# Substitutions in a minibinder against adenine phosphoribosyltransferase

The target was an ecdysozoan adenine phosphoribosyltransferase, the purine salvage enzyme that converts adenine to AMP. Its site combined loops, strands and helices, with hydrophobic patches lying among charged side chains.

Target sequence: MSSDKEDIEFLKGCLKSYPDFPNKGILFQDIFSLLSQPEAFGKLKKLLVSRAKTVAPQIDVVVGLDSRGFLFGPIIALELGIPFLPVRKKGKLPGKVFTESYQLEYGEDILEMQDGVIKEGQKALIVDDLIATGGTMEAACKLVQRAGGSVSCCLVVIELTELRGREKLVAPVEYLMQY

Starting binder, 71 residues in three helices: SRETAQRILRAAMMKVGYASVHSDEPPEEAERIMNEHYARLRAVAGQDLSDEEALRRMRGIVDNAYHLRNF

Computed backbone of the complex, before any changes:
Amino acid sequence: MSSDKEDIEFLKGCLKSYPDFPNKGILFQDIFSLLSQPEAFGKLKKLLVSRAKTVAPQIDVVVGLDSRGFLFGPIIALELGIPFLPVRKKGKLPGKVFTESYQLEYGEDILEMQDGVIKEGQKALIVDDLIATGGTMEAACKLVQRAGGSVSCCLVVIELTELRGREKLVAPVEYLMQY
Amino acid sequence: SRETAQRILRAAMMKVGYASVHSDEPPEEAERIMNEHYARLRAVAGQDLSDEEALRRMRGIVDNAYHLRNF
């Protein structure tokens, strides 16, 4: 029986990196390489679901950030038997929505989440592939709060620790890998 | 410190590159935006700033570069 630590090391070995992509001097980490290798993908699913259950055992909804949170969020939601709810840029979701702006150096961006899924007092798991500055994750947390819910955890595959994005969040960050 | 600024720079450049690849922008425009923000990040890293100010400024540059275009 492999431990979670052994499985994470297996995933790190499967994660393909590409030097000088998209430009010279960049080492690109290709998250899709984990999905294209069925054994890695199986372990990735197992780890994400297990981590969600361990850290936040009473989650009512999984919220995923566009578009790479859509890779993992529905899988977790399906395994837990709870709804999946996307967060997208303004104008991409039908029906009544909650909105949250977040400030940029120049201007702002607006994120939306549909009304009617999260009920007052419910707990959300927010999922994405990677956290860096934490800006979009913070906006997602605020959208959950506007809907009357609370955020139990923000779960990512990769955390870029030097940008300290977790420090602005109202919920803990769980990760599989750090860079 | 200079060492800390270089660690922050590396993480910021990784994120900007990652965002460029996943951008909805045409590839040439995504590359142009990426390179503009790399120049800004390097300029901040070259200044004699506290760790907190370097982080604050580089996070702002990263947020501006590609968050809008990843959705």
């Amino acid at each position: 029986m492999s431990s979670d630590k052994e499985d994470i090391e297996f995933l790190k070995g499967c994660l393909k990196s590409y030097p000088d992509f998209p430009n010279k001097g960049i080492l690109f980490q290709d998250i899709f390489s984990l999905l294209s290798q069925p054994e890695a993908f199986g372990k990735l699913k197992k780890l994400l679901v297990s981590r969600a259950k361990t850290v936040a055992p009473q989650i009512d909804v999984v919220v995923g950030l566009d578009s790479r949170g859509f890779l993992f969020g529905p899988i977790i939601a399906l395994e837990l038997g709870i709804p999946f709810l996307p967060v997208r840029k303004k104008g991409k979701l039908p029906g009544k929505v909650f909105t949250e702006s977040y400030q940029l150096e120049y201007g702002e961006d607006i994120l939306e989440m549909q009304d009617g899924v999260i009920k007052e007092g419910q707990k959300a798991l927010i999922v994405d592939d990677l956290i860096a500055t934490g800006g979009t994750m913070e906006a997602a947390c605020k959208l959950v709060q506007r809907a009357g819910g609370s955020v139990s955890c923000c779960l990512v595959v990769i955390e870029l620790t030097e940008l300290r994005g977790r420090e602005k969040l109202v919920a803990p960050v769980e990760y599989l890998m750090q860079y | 410190s200079r060492e800390t600024a270089q660690r922050i720079l590396r993480a910021a450049m990784m994120k900007v590159g990652y965002a460029s690849v996943h951008s909805d922008e045409p590839p040439e425009e995504a590359e142009r935006i990426m390179n503009e923000h790399y120049a800004r990040l390097r300029a901040v890293a070259g200044q004699d700033l506290s760790d907190e100010e370097a982080l604050r400024r580089m996070r702002g540059i990263v947020d501006n570069a590609y968050h809008l275009r990843n959705f």

At the start, binder helix 1 lay against target Phe21, Phe28, Leu130 and Leu160. Helix 2 met the target loop from Pro22 to Ile26, and helix 3 ran past target Arg164, Thr133 and Leu104. Every structure and binding effect here was computed, not measured. All substitutions were in the binder, and each variant was compared with the working design, meaning the best one so far.

## Step 1: Y18I

With Y18I, the binder was predicted to bind much like the starting design. Tyr18, in helix 1, had rested against target Phe28, Asp129 and Leu130 and hydrogen-bonded to Asp129. The shorter isoleucine, lacking a hydroxyl, kept only the Phe28 contact. The polar bond apparently added little, perhaps because water can satisfy the same groups. Tyr18 was retained.

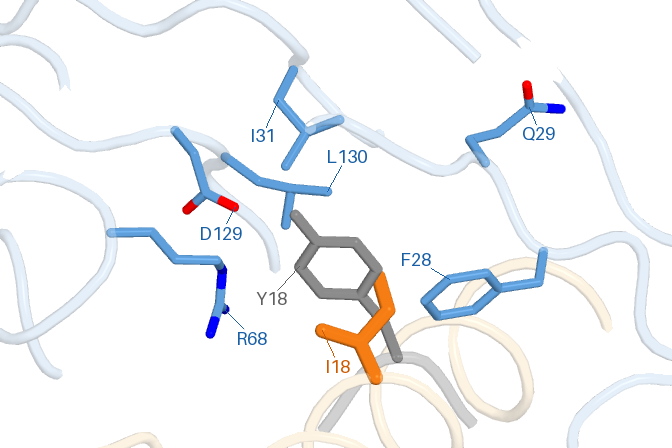
Y18I near target Phe28, Asp129 and Leu130, with the old side chain gray, the new one orange and target residues blue. Dashes in these pictures mark polar contacts in a single prediction; some don't hold up in repeat predictions, and the text doesn't count them.

## Step 2: M13R, G60A and N70R

Predicted affinity held about level after M13R, G60A and N70R. In helix 1, Arg13 preserved methionine's contact with target Ile26 and added a hydrogen bond to the Lys24 backbone. In helix 3, Ala60 only grazed target Glu105, as glycine had, while Arg70 lost asparagine's faint contacts with target Asp66 and Lys89. The set was not carried forward.

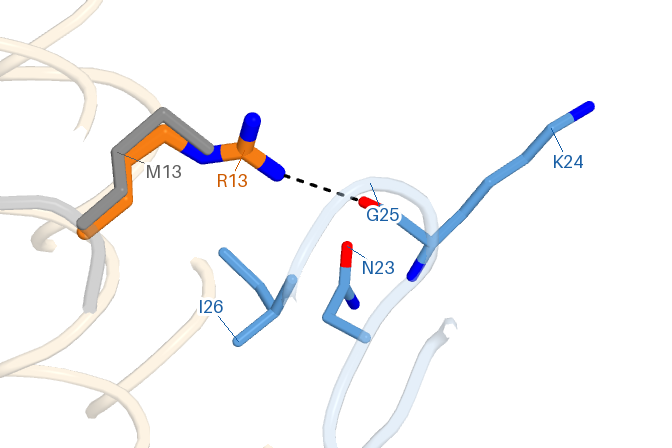
M13R beside the target loop from Asn23 to Ile26.

## Step 3: R59M, D63Y and L68F

The computed change in binding for R59M, D63Y and L68F was a large decrease. All three sat in helix 3, where Arg59 had hydrogen-bonded to the backbone of target Leu163 and Arg164, Asp63 had bonded to target Thr133, and Leu68 had leaned on target Leu104. The variant could not be placed reliably, so its contacts were unknown. Lost hydrogen bonds and added aromatic bulk were plausible causes, but no single substitution could be blamed. All were dropped.

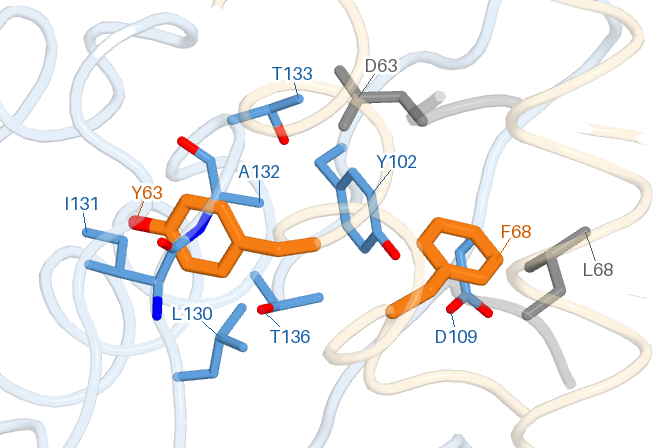
L68F and D63Y, overlaid on the working design's pose, near target Tyr102, Asp109 and Thr133.

## Step 4: L68M

Grafting L68M onto the working design left its modelled grip about the same. The more flexible methionine gave up this helix 3 position's contact with target Leu104, while binder Glu52 gained a salt bridge to target Arg164. Either these changes offset each other or neither mattered much. Leu68 stayed.

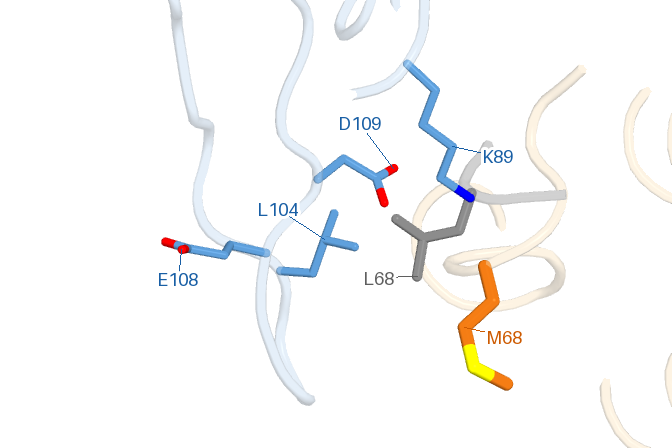
L68M with target Lys89, Leu104, Glu108 and Asp109.

## Step 5: R59Q and Y66D

With R59Q and Y66D, the binder was predicted to bind more tightly. Gln59 kept the contact with target Thr133 and the bond to the Leu163 backbone. It lost the bond to target Arg164, but also removed a positive charge near target Lys168. Further along helix 3, Tyr66 had made no lasting contact, whereas the new aspartate brushed target Tyr102 and Thr136.

Reduced repulsion or a smaller, acidic residue at binder position 66 might have helped, but this step could not separate them. The pair entered the working design.

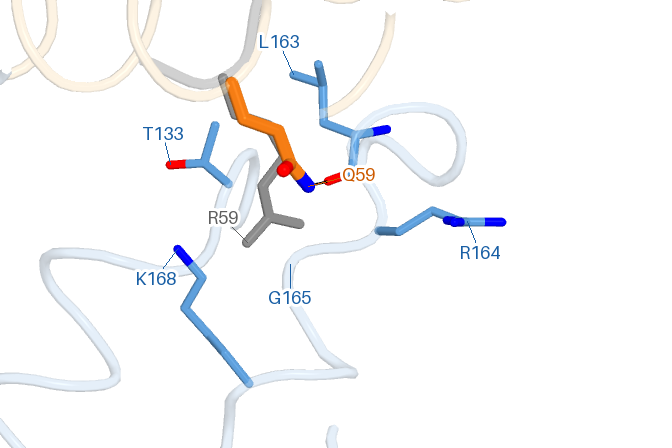
R59Q among target Thr133, Leu163, Arg164 and Lys168.

## Step 6: H22Q and D63M

Predicted affinity fell after H22Q and D63M. In helix 1, Gln22 lay against target Arg68 as histidine had. Binder Asp63 had been hydrogen-bonding to target Tyr102 and Thr133, and methionine replaced those bonds with packing against Gln103 and Thr133. Elsewhere, binder Asn70 gained a bond to target Lys92, and binder Tyr18 lost its packing against target Asp129. Losing the carboxylate that paired with the target's hydroxyls seemed the likeliest cause, although it was not isolated. Neither substitution was kept.

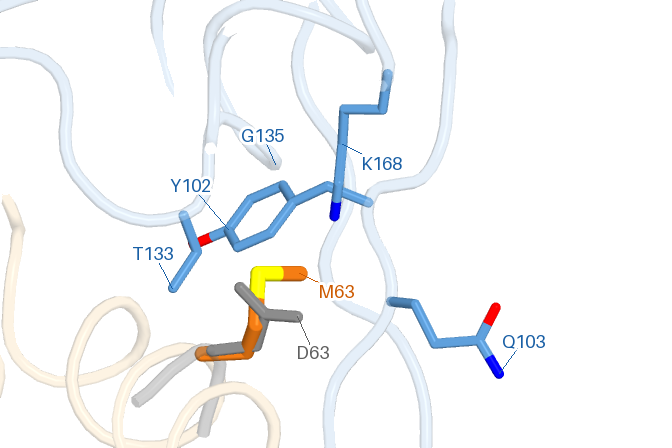
D63M near target Tyr102, Gln103 and Thr133.

## Step 7: A11V, D63F and D66W

For A11V, D63F and D66W, the computed result was a steep drop in binding. Binder Ala11 had sat against target Leu163, binder Asp63 had bonded to target Tyr102 and Thr133, and binder Asp66 had lightly touched target Tyr102 and Thr136. No dependable pose emerged for the variant. Each new side chain was larger, and both acids became aromatic, so crowding or lost polar pairing could have been responsible. The working design stood.

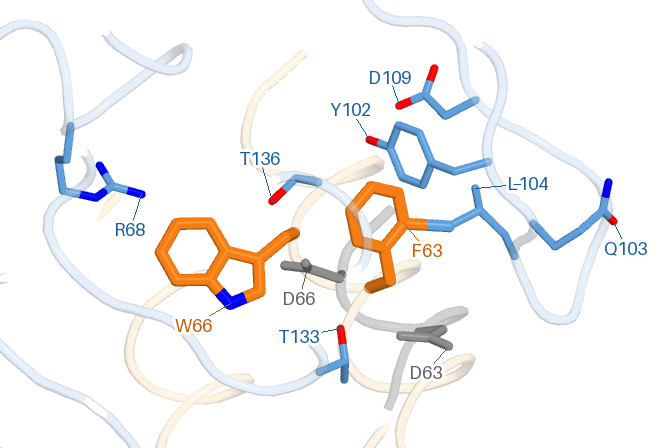
D63F and D66W with target Arg68, Tyr102, Thr133 and Thr136.

## Step 8: K15S

Adding K15S left the predicted grip essentially unchanged. Lys15, in helix 1, had rested on target Ala132, while the short serine only skimmed Ala132, Leu160 and Leu163. Neither lysine's length nor its charge appeared essential, but serine offered no advantage and was not adopted.

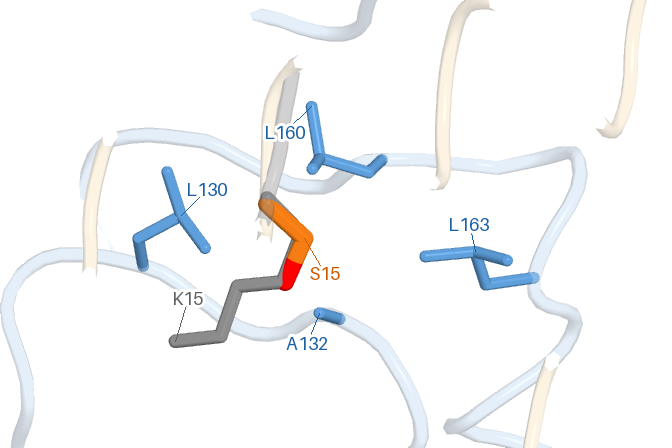
K15S near target Ala132, Leu160 and Leu163.

## Step 9: Y38L

The Y38L variant was predicted to bind more tightly than the working design. Tyr38, in helix 2, had contacted target Ile26, and leucine reached both Ile26 and Asn23. Other contacts appeared too: binder Met13 met target Gly25, binder His22 met target Phe32, and binder Arg42 hydrogen-bonded to the backbone of target Lys24.

As the only substitution, Y38L earned the credit and was carried forward. A compact aliphatic side chain may have let the helices settle against this loop better than the long aromatic one did.

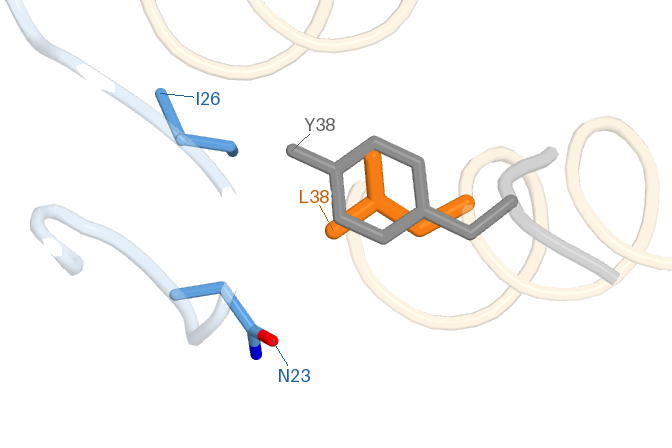
Y38L beside target Asn23 and Ile26.

## Step 10: R42M

Modelled affinity was roughly maintained after R42M. Methionine could not reproduce arginine's hydrogen bond from helix 2 to the target Lys24 backbone, and it found no other stable contact. That suggested this bond had not been the main benefit of Y38L. Arg42 remained.

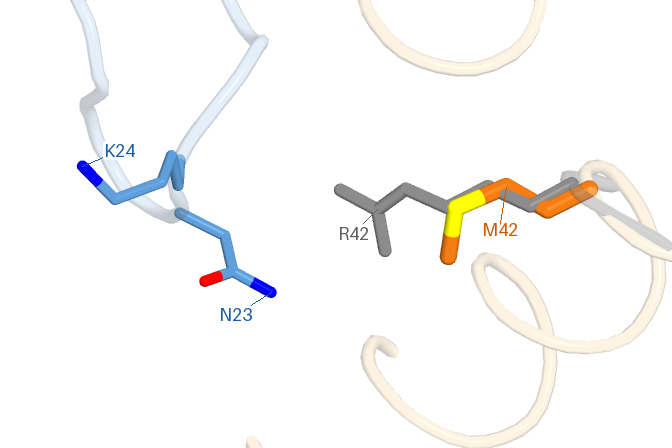
R42M beside target Asn23 and Lys24.

## Step 11: Q59R, R69L and F71Q

The computed change for Q59R, R69L and F71Q was an increase in binding. Arg59 regained its bond to the target Arg164 backbone, along with its proximity to Lys168. Binder Arg69 had bonded to the backbone of target Asp66 and formed a salt bridge with Asp128, but had also sat near the like-charged target Arg68. Leu69 made no steady contact. At the binder's end, Phe71 had touched target Asp66, Arg88, Lys89, Leu111 and Thr136, with a backbone bond to Lys92, whereas Gln71 merely grazed Lys89.

Elsewhere, binder Met14 traded target Gln29 for Tyr179, and binder Asp63 and His67 gained packing against target Thr133 and Leu104, respectively. Binder Asp24 lost a salt bridge to target Lys92, and binder Asn70 lost a backbone bond to target Ser67.

Releasing the tail may have let helix 3 seat better, though the contacts did not clearly explain the gain. All three substitutions joined the working design.

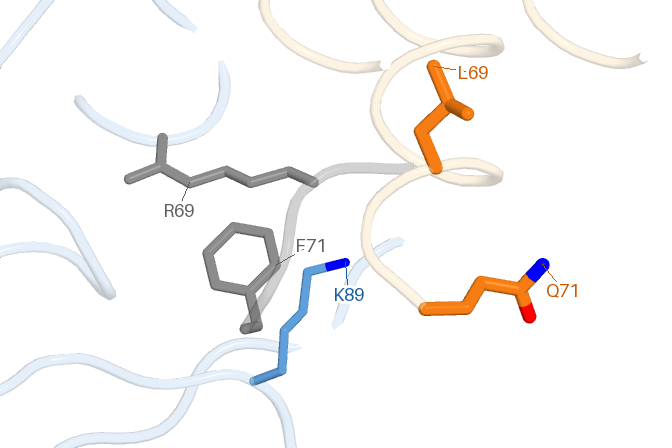
F71Q and R69L near target Lys89, with the earlier binder overlaid on the variant's pose.

## Step 12: K15R and V62R

Grafting on K15R and V62R loosened the predicted grip. Arg15 still touched target Ala132 but brought its charge close to target Arg68. In helix 3, Arg62 kept valine's contact with target Thr133, added a hydrogen bond to it and reached Ala132. Binder Asp63 and Gln71 picked up target Leu104 and Arg68, respectively, while binder Met14 lost target Leu160 and binder Asn70 lost its bond to target Lys89. Repulsion or crowding may have outweighed the additions, and the pair was discarded.

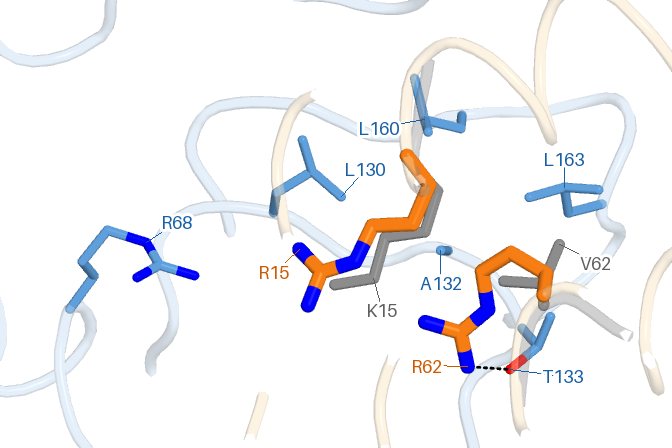
K15R and V62R around target Arg68, Ala132 and Thr133.

## Step 13: N35H, R40L and E52W

With N35H, R40L and E52W, the binder was expected to bind about as well as before. Helix 2 lost Asn35's hydrogen bond to target Asn23 and Arg40's salt bridge to target Glu105, and helix 3 lost Glu52's bridge to target Arg164. None of the replacements engaged the target steadily. Helix 1 contacts also shifted, with Arg10 reaching target Ile26 and Tyr18 moving its bond from target Asp129 to the Gln29 backbone. The lost polar links were probably either minor or compensated. The set was not kept.

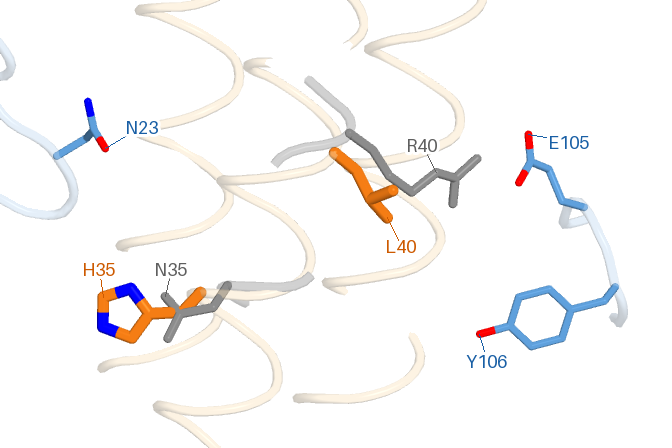
R40L and N35H with target Asn23, Glu105 and Tyr106.

## Step 14: V21E, R59Q and H67K

Predicted affinity stayed about level following V21E, R59Q and H67K. In helix 1, Glu21 preserved valine's contacts with target Phe21, Pro22 and Phe28, presumably through its methylene groups. Gln59 again shed both the bond to target Arg164 and the charge near Lys168. Binder Lys67 still met target Leu104 but exchanged histidine's bond to Asp109 for one to the Glu108 backbone, and binder Asp63 also reached target Leu104. Together with steps 5 and 11, this showed no clear preference between arginine and glutamine at position 59. Nothing was carried forward.

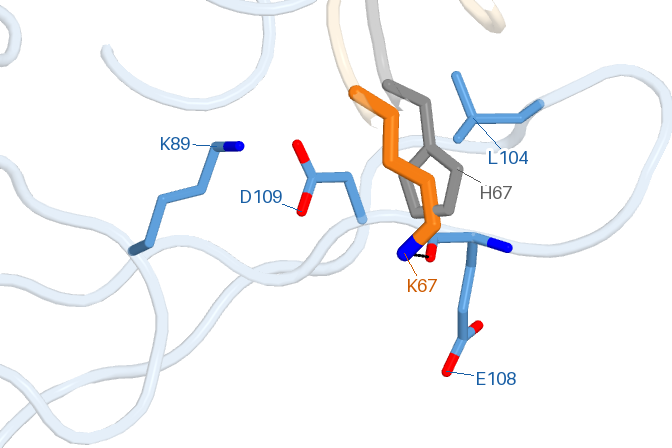
H67K near target Leu104, Glu108 and Asp109.

## Step 15: A11S

A11S produced no appreciable change in computed binding. Serine sat against target Leu163 just as alanine had, suggesting that this helix 1 position had room for a small hydroxyl group. Ala11 was retained.

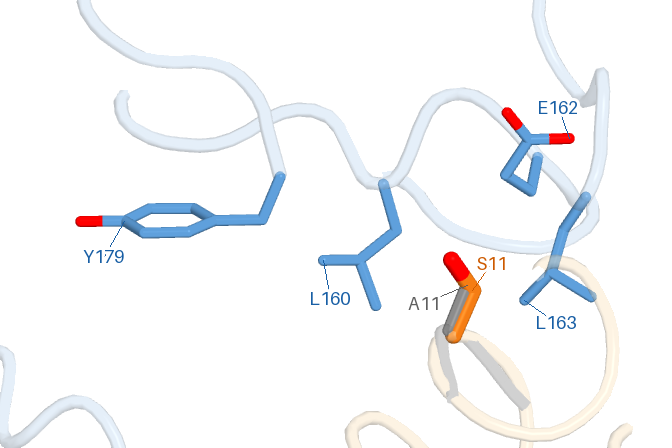
A11S among target Leu160, Glu162, Leu163 and Tyr179.

## The best design and what the target wants

The best design came from step 11 and was predicted to bind far better than the start. It carried Y38L, Y66D, R69L and F71Q, with position 59 back at arginine.

Final sequence: SRETAQRILRAAMMKVGYASVHSDEPPEEAERIMNEHLARLRAVAGQDLSDEEALRRMRGIVDNADHLLNQ

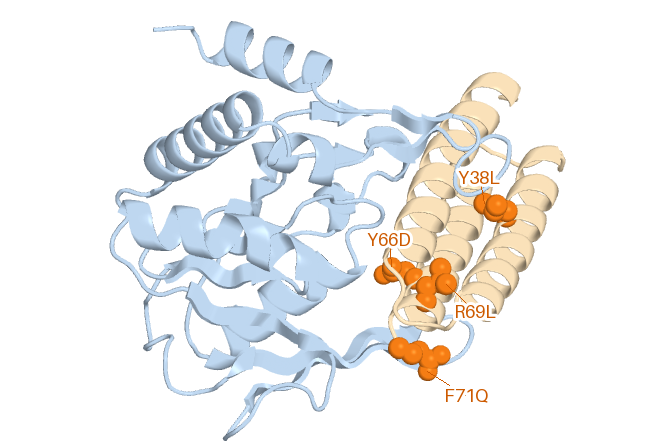
The final complex, with the target pale blue, the binder pale orange and side chains that differ from the start as orange spheres.

The predictions favored a largely hydrophobic face on helix 1, with Ala11, Met14, Tyr18 and Val21 covering target Leu163, Leu160, Phe28 and Phe21. Serine at 11 and isoleucine at 18 were tolerated. On helix 2, the clearest preference was leucine over tyrosine at 38, against target Asn23 and Ile26.

On helix 3, they favored arginine or glutamine at 59 to bond with the target Leu163 backbone, and compact Val62 and hydrogen-bonding Asp63 at target Thr133. Binder Asp66, Leu69 and Gln71 were supported only as parts of combinations. The polar links from binder positions 35, 40, 42 and 52 appeared dispensable.

The predictions argued against paired arginines at binder positions 15 and 62, and against large hydrophobic residues at 63. Every variant that replaced Asp63 fared worse, and far worse with an aromatic ring there, although each also carried other substitutions.